The target is a DNA-binding protein from Providencia.

Target sequence: MALFTFTLTLSGVTADTEGLVDTIFAAGCGDALVCFYGKSVYLEFDREAESFDRAIETAITDIESTSMSIKVESIDSALVGLSDIAELTGLTRQAVALLKDGARGKGHFPAPVQRLRGASPLWDWASVADWLQQNNRLSHNPELYEQAKILCKWNLVLRNCANEYIDELQKLTTKLAKQRKQKRLTEVNR

Starting minibinder sequence: MEYIIVVRGGQIHVYAYDPDDDEPQYVTYMRKTKSPEELEEALEKVQAQMRRRGRPYRLRRED

Folding the sequences together gives this model.
Amino acid sequence: MALFTFTLTLSGVTADTEGLVDTIFAAGCGDALVCFYGKSVYLEFDREAESFDRAIETAITDIESTSMSIKVESIDSALVGLSDIAELTGLTRQAVALLKDGARGKGHFPAPVQRLRGASPLWDWASVADWLQQNNRLSHNPELYEQAKILCKWNLVLRNCANEYIDELQKLTTKLAKQRKQKRLTEVNR
Amino acid sequence: MEYIIVVRGGQIHVYAYDPDDDEPQYVTYMRKTKSPEELEEALEKVQAQMRRRGRPYRLRRED
């Protein structure tokens, strides 16, 4: 048993929903703080579980078992800025910036995936965590990479459940995955 | 981000203020407790949660 911290964002309810806090408590989520950003609701969990995967799975199940039309939309953090990376890793913001710019490490830090024209671009956290693991920057917190992958998995599950084109999505995913695997095999046989 | 935990009317409220924003960012609250013992247990849980997340806070009792 270990203690895991994570945040679920919710839909189907708002800050004004009557009985919201009591409903979440009754669902077995007394280990979560019910938080608000304007009308939007999110839950900050400190959950004891046998694994991070089980902590997330049981939290989603608990919330979606209620009589309210509550849905879990996402798990923070899937997209990160440099300050978020620093907080998650315990590195300084300056150290993260040097890794991003190639002044430290072996280069090839992942490209940002969102807000490329702004002052605060966003990266995929699982991709950054993978790069940090490969560059030996997570040895002080070896669980962080595995936890980032679990977050990525559950966020994909949540997005897929909301997708009205799920059958087409699965076919396209399989097709592209095969194309990428074939390209890697061709490069290796050269 | 600055946090204030307020105990008011047997209930715990948490306020957060981002100094870069003009307005408070969020308010959260705990369910109303039935006894002083229950209130103190809930308050300790909230404080532990703030400490675990590295959130410096002030505590204000208005009861």

All the structures and binding effects described here are computed predictions, and none has been measured.

Carrying Lys45Arg, the binder is probably about as strong as the starting sequence, which remains the working design. Lys45 sits in the binder's first helix and has no stable contact with the target. Arginine keeps the positive charge and reaches a little farther, but it only grazes the target's Gly30, apparently too lightly to matter.

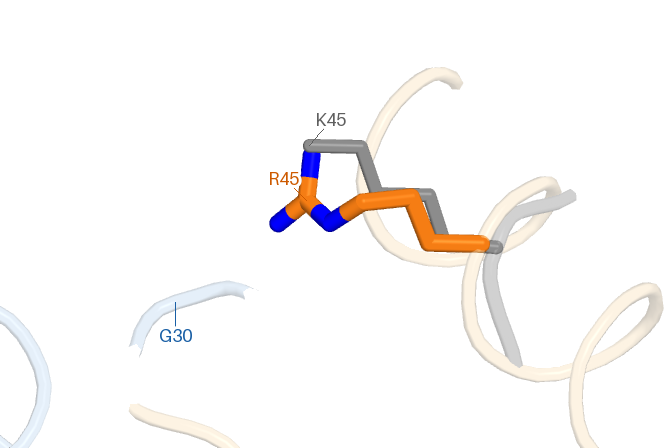
Lys45Arg is shown near target Gly30, with the old side chain in gray, the new one in orange and the target in blue. Here and below, any dashes link polar atoms that lie close in one sampled model; the discussion ignores those that don't recur across predictions.

Arg53His makes predicted binding weaker. Arg53, in the same helix, forms a salt bridge with the target's Asp46 and a hydrogen bond to the backbone of its Phe45. Histidine is shorter and mostly uncharged at neutral pH, so it would likely struggle with both jobs. The variant has no reliable modelled position on the target, so this explanation rests on the old contacts. Arginine stays.

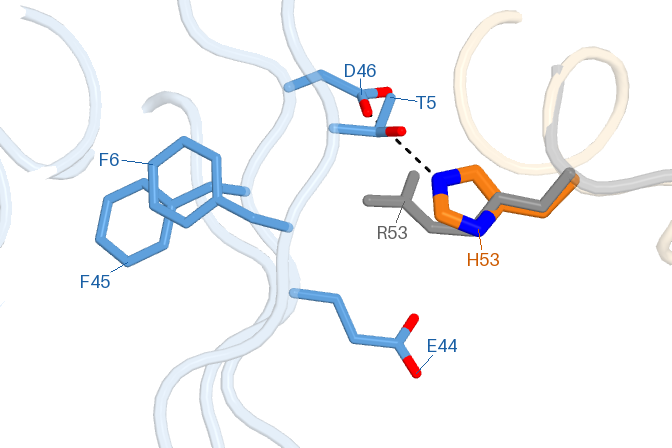
Arg53His is shown with target residues including Glu44, Phe45 and Asp46.

If Tyr29Phe is tested, it should come out roughly level with the working design. Tyr29, on the binder's third strand, rests against the target's Val21 and Phe36. Without its hydroxyl, the ring lies against target Leu33 instead, and binder Gln49 gains a hydrogen bond to the backbone of target Asp31. The exchange seems to be an even one, and the replacement is not kept.

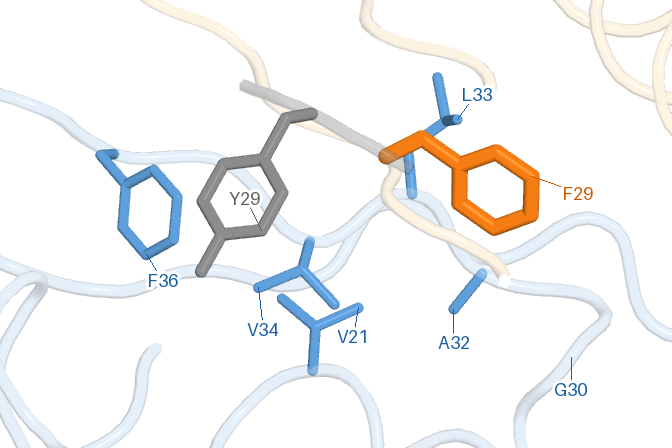
Tyr29Phe is shown among target residues including Val21, Leu33 and Phe36.

With Arg52Lys, the binder is predicted to grip the target far less well. The helix residue Arg52 lies against the target's Leu3 and Asp46 and forms a salt bridge with the latter. With lysine there, the binder cannot be placed with any certainty. Since the charge is preserved, the result suggests that arginine's reach and its flat, hydrogen-bonding guanidinium group matter too.

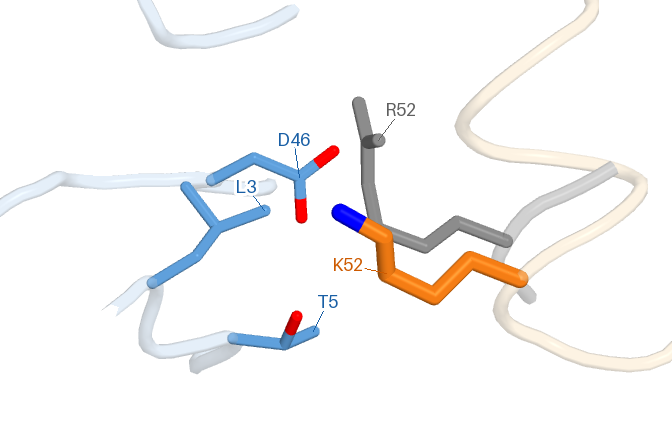
Arg52Lys is shown with target Leu3, Thr5 and Asp46.

Following Arg55Ile, computed affinity falls sharply relative to the working design. Arg55 sits in a binder loop and pairs its charge with the target's Glu44. Isoleucine is branched and nonpolar, with nothing to offer a carboxylate, and no dependable bound arrangement emerges. Loss of the salt bridge is the likely cause.

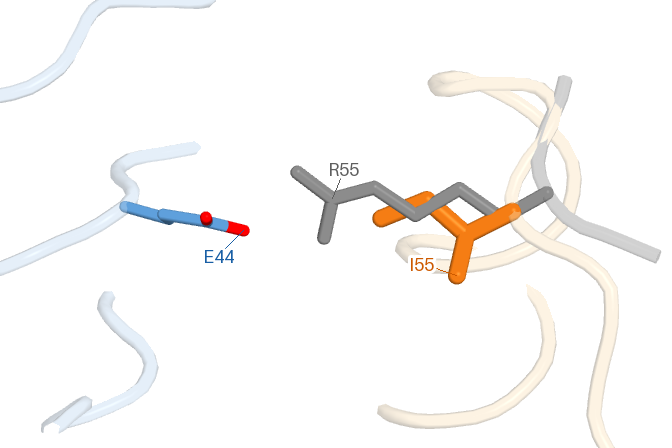
Arg55Ile is shown beside target Glu44.

Put simply, Arg53Met is expected to make the binder stick much less tightly. Methionine is long and flexible like arginine, but it can neither form the salt bridge to target Asp46 nor donate a hydrogen bond to the backbone of target Phe45. The modelled complex becomes uncertain, suggesting that length alone is not enough at this helix position.

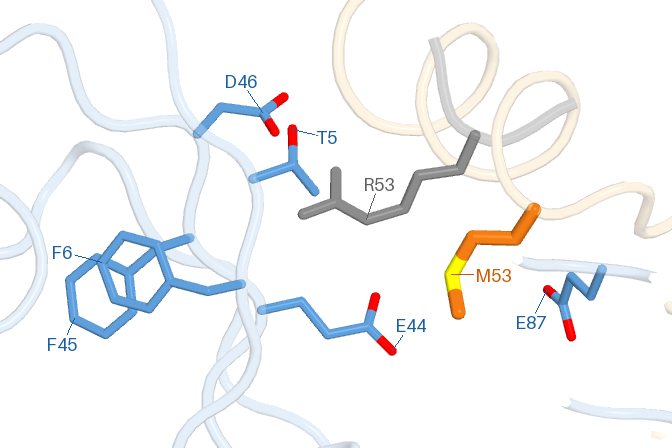
Arg53Met is shown with target residues including Thr5, Phe45 and Asp46.

Carrying Arg52Tyr, the binder is probably far weaker than the working design. An aromatic ring could in principle cover the target's Leu3, as the arginine does, but it brings no positive charge for target Asp46. No convincing fit is found. Together with the lysine result, this points to a need for both the charge and the shape of arginine.

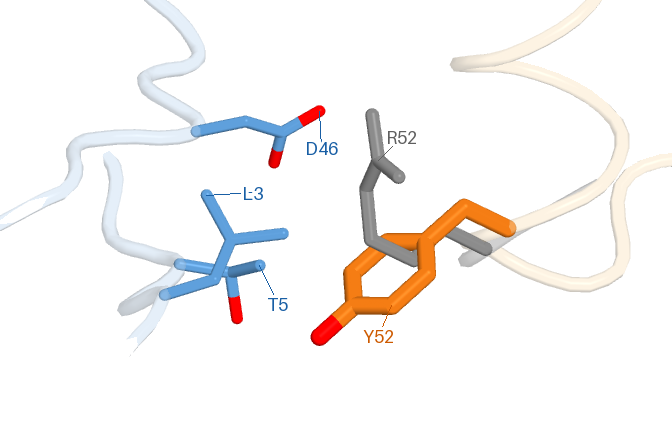
Arg52Tyr is shown with target Leu3, Thr5 and Asp46.

Arg55Met makes modelled binding much weaker. This step again removes the loop's charged partner for target Glu44, and it leaves the binder's placement unresolved. Flexible methionine fares badly just as branched isoleucine does, so the missing charge is a better explanation than an awkward shape. The working design keeps Arg55.

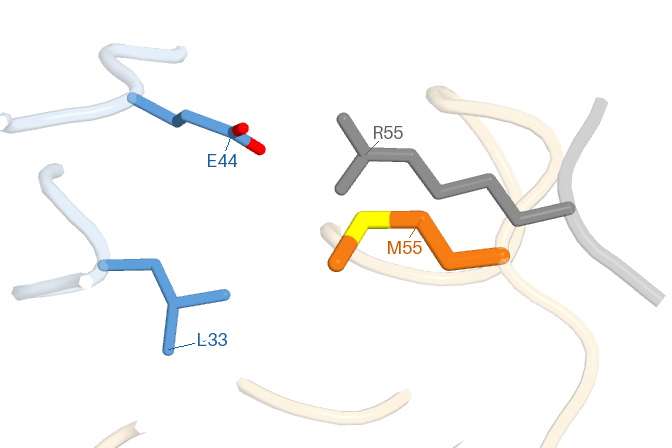
Arg55Met is shown with target Leu33 and Glu44.

If Gln25Phe is tested, it should bind about as well as the working design. Gln25, on the binder's third strand, only brushes the target's Phe36 and Tyr37, and phenylalanine makes no lasting contact in its place. There seems to be little to lose here, and a hydrophobic ring adds little unless it finds a surface to cover. Glutamine is retained.

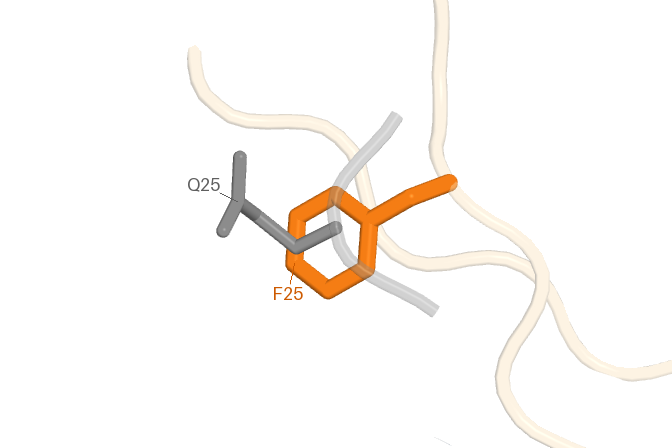
Gln25Phe is shown with the old binder laid onto the new pose and no target residue close enough to draw.

With Met50Glu, the binder is expected to hold the target far more weakly. Met50, in the binder's helix, makes only glancing contact with target Leu33, yet the glutamate variant has no trustworthy docked position. So light a contact does not explain so large a loss. One possibility is that a negative charge is poorly tolerated beside a leucine and near an acidic target surface; another is that methionine supports the binder's own fold.

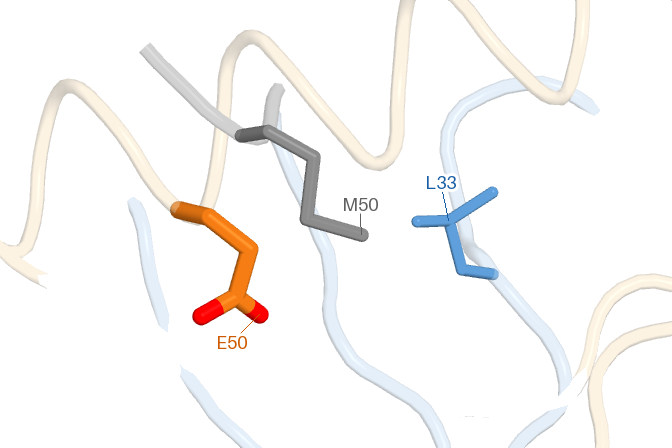
Met50Glu is shown beside target Leu33.

After Arg53Thr, predicted affinity drops far below that of the working design. Threonine can form hydrogen bonds, but it is probably too short to reach the backbone of target Phe45, and it has no charge for target Asp46. It is also a poor helix former. How this variant would sit on the target is unclear, but polarity alone appears to be no substitute for arginine.

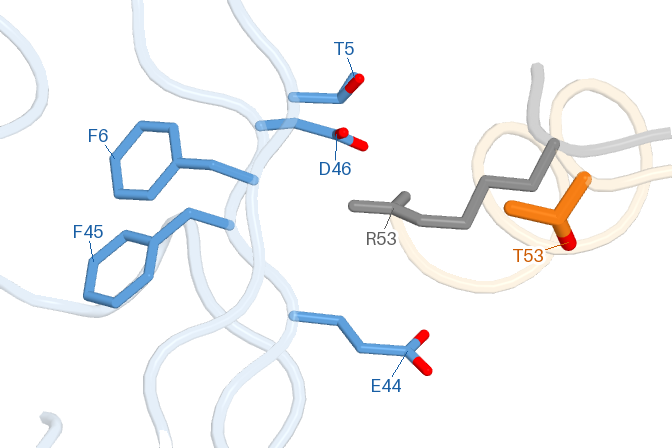
Arg53Thr is shown with target residues including Glu44, Phe45 and Asp46.

In plain terms, Thr28Ala is predicted to make the binder stick more tightly. Thr28, on the third strand, leans on the target's Phe36, whereas alanine nestles against its Leu33 and Cys35. Next door, binder Val27 gains a backbone-to-backbone hydrogen bond with target Phe36, although binder Gln49 loses its contact with target Leu33. Threonine usually suits strands better than alanine, but here the smaller side chain may let the binder and target strands come close enough to pair. Thr28Ala joins the working design.

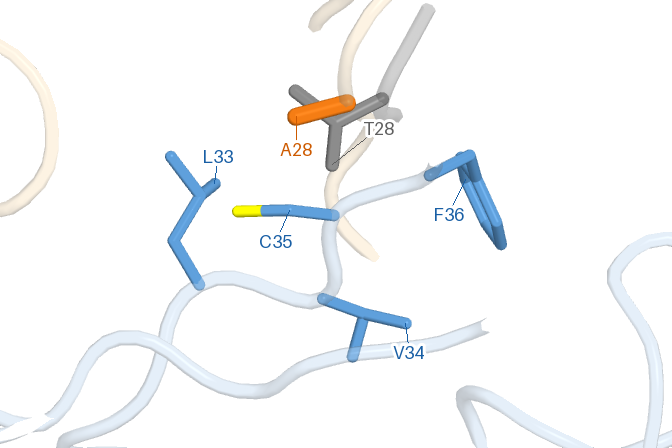
Thr28Ala is shown with target Leu33, Val34, Cys35 and Phe36.

Carrying Arg53Leu, the binder is probably much weaker than the updated working design. In that design, Arg53 touches the target's Thr5 as well as bonding to its Asp46 and the backbone of its Phe45. Leucine suits a helix but cannot make those polar interactions, and the complex is no longer well defined. Helix preference therefore seems unable to make up for losing arginine's charged tip.

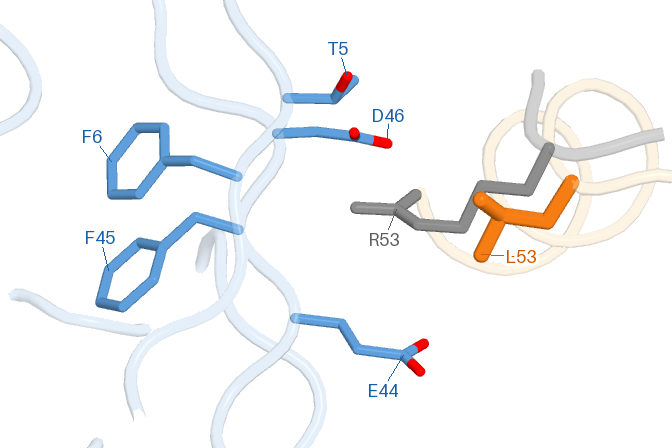
Arg53Leu is shown with target residues including Thr5, Phe45 and Asp46.

Tyr29Ala makes predicted binding much stronger. In the working design, this strand tyrosine contacts the target's Val21 and Phe36, while its backbone hydrogen-bonds to that of target Val34. Alanine gives up Val21 but keeps the rest. Elsewhere, binder Tyr26 settles against target Phe36, the backbone of binder Lys32 gains a hydrogen bond to target Asp22, and binder Arg53 comes into contact with target Glu44.

Since phenylalanine made little difference here, the ring's bulk may have been preventing a closer fit, although that earlier step came before Thr28Ala. Tyr29Ala is carried forward.

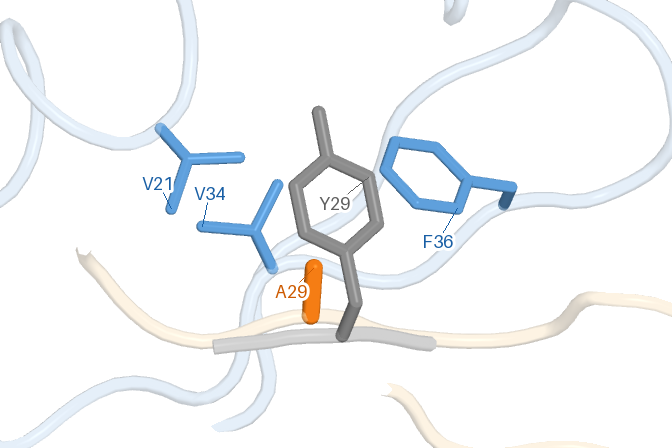
Tyr29Ala is shown with target Val21, Val34 and Phe36.

If Val27Ile is tested, it should come out behind the working design. The backbone hydrogen bond between this strand position and target Phe36 survives, but binder Ala29 loses its contact with that phenylalanine, and binder Lys32 loses its hydrogen bond to target Asp22. The extra carbon may nudge the strand out of its close fit, with the cost appearing farther along the chain. Valine stays.

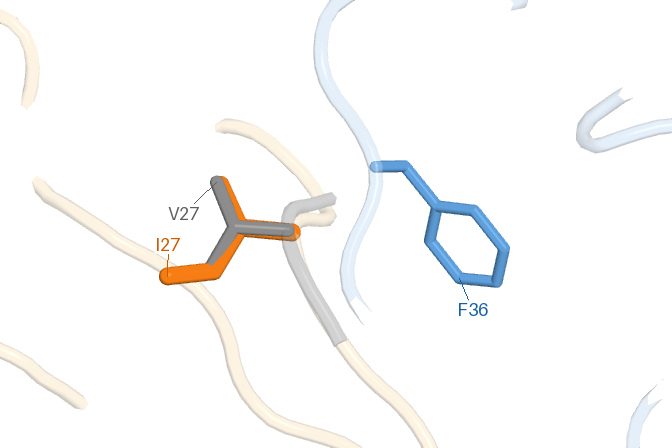
Val27Ile is shown beside target Phe36.

With Lys45Arg, now made alongside both alanines, the binder's predicted grip is about the same. The helix lysine skims target Gly30, while arginine rests against target Asp31. The opposite charges look promising, but no salt bridge appears, which may be why the new contact brings no clear benefit. Lysine is retained.

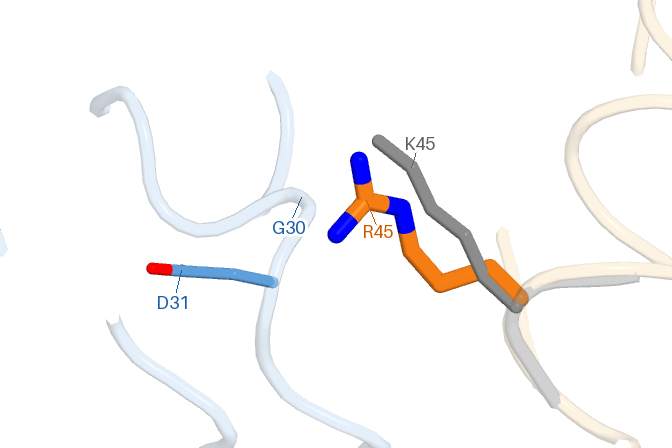
Lys45Arg is shown with target Gly30 and Asp31.

The best design overall carries Thr28Ala/Tyr29Ala. It is predicted to bind far better than the starting design, and its interface is modelled with confidence.

Final sequence: MEYIIVVRGGQIHVYAYDPDDDEPQYVAAMRKTKSPEELEEALEKVQAQMRRRGRPYRLRRED

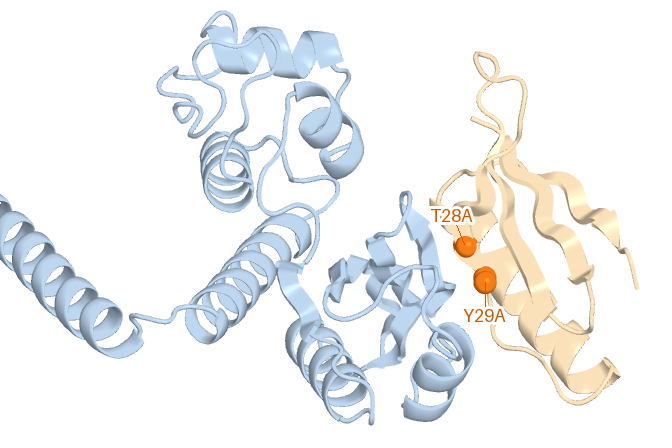
The whole final complex is shown with the target in pale blue, the binder in pale orange and the Thr28Ala/Tyr29Ala side chains as orange spheres.

Against this target, the predictions favor a binder strand that lies close alongside the target strand running from Leu33 to Phe36. Binder Val27 and Ala29 supply backbone hydrogen bonds to target Phe36 and Val34, respectively, and small side chains at binder positions 28 and 29 appear to allow a snug fit. Around them, binder Tyr26 meets target Phe36, binder Met30 meets target Leu33, binder Arg31 lies against target Phe25, and the backbone of binder Lys32 bonds to target Asp22. These flanking residues were never varied, so their ideal side chains are unknown.

The predictions also favor arginines facing the target's acidic Glu44 and Asp46. In the final design, binder Arg52 forms a salt bridge with the aspartate, Arg55 with the glutamate, and Arg53 with both. Binder Gln49 and Arg53 add hydrogen bonds to the target backbone. Every replacement tried at these arginines weakens computed binding, even lysine at position 52.

The predictions also argue against glutamate at binder position 50 and isoleucine at 27, and they show no clear reward for phenylalanine at 25 or arginine at 45. The favored binder keeps Met50 and Val27, presents alanines at 28 and 29, and leaves the arginines at 52, 53 and 55 in place.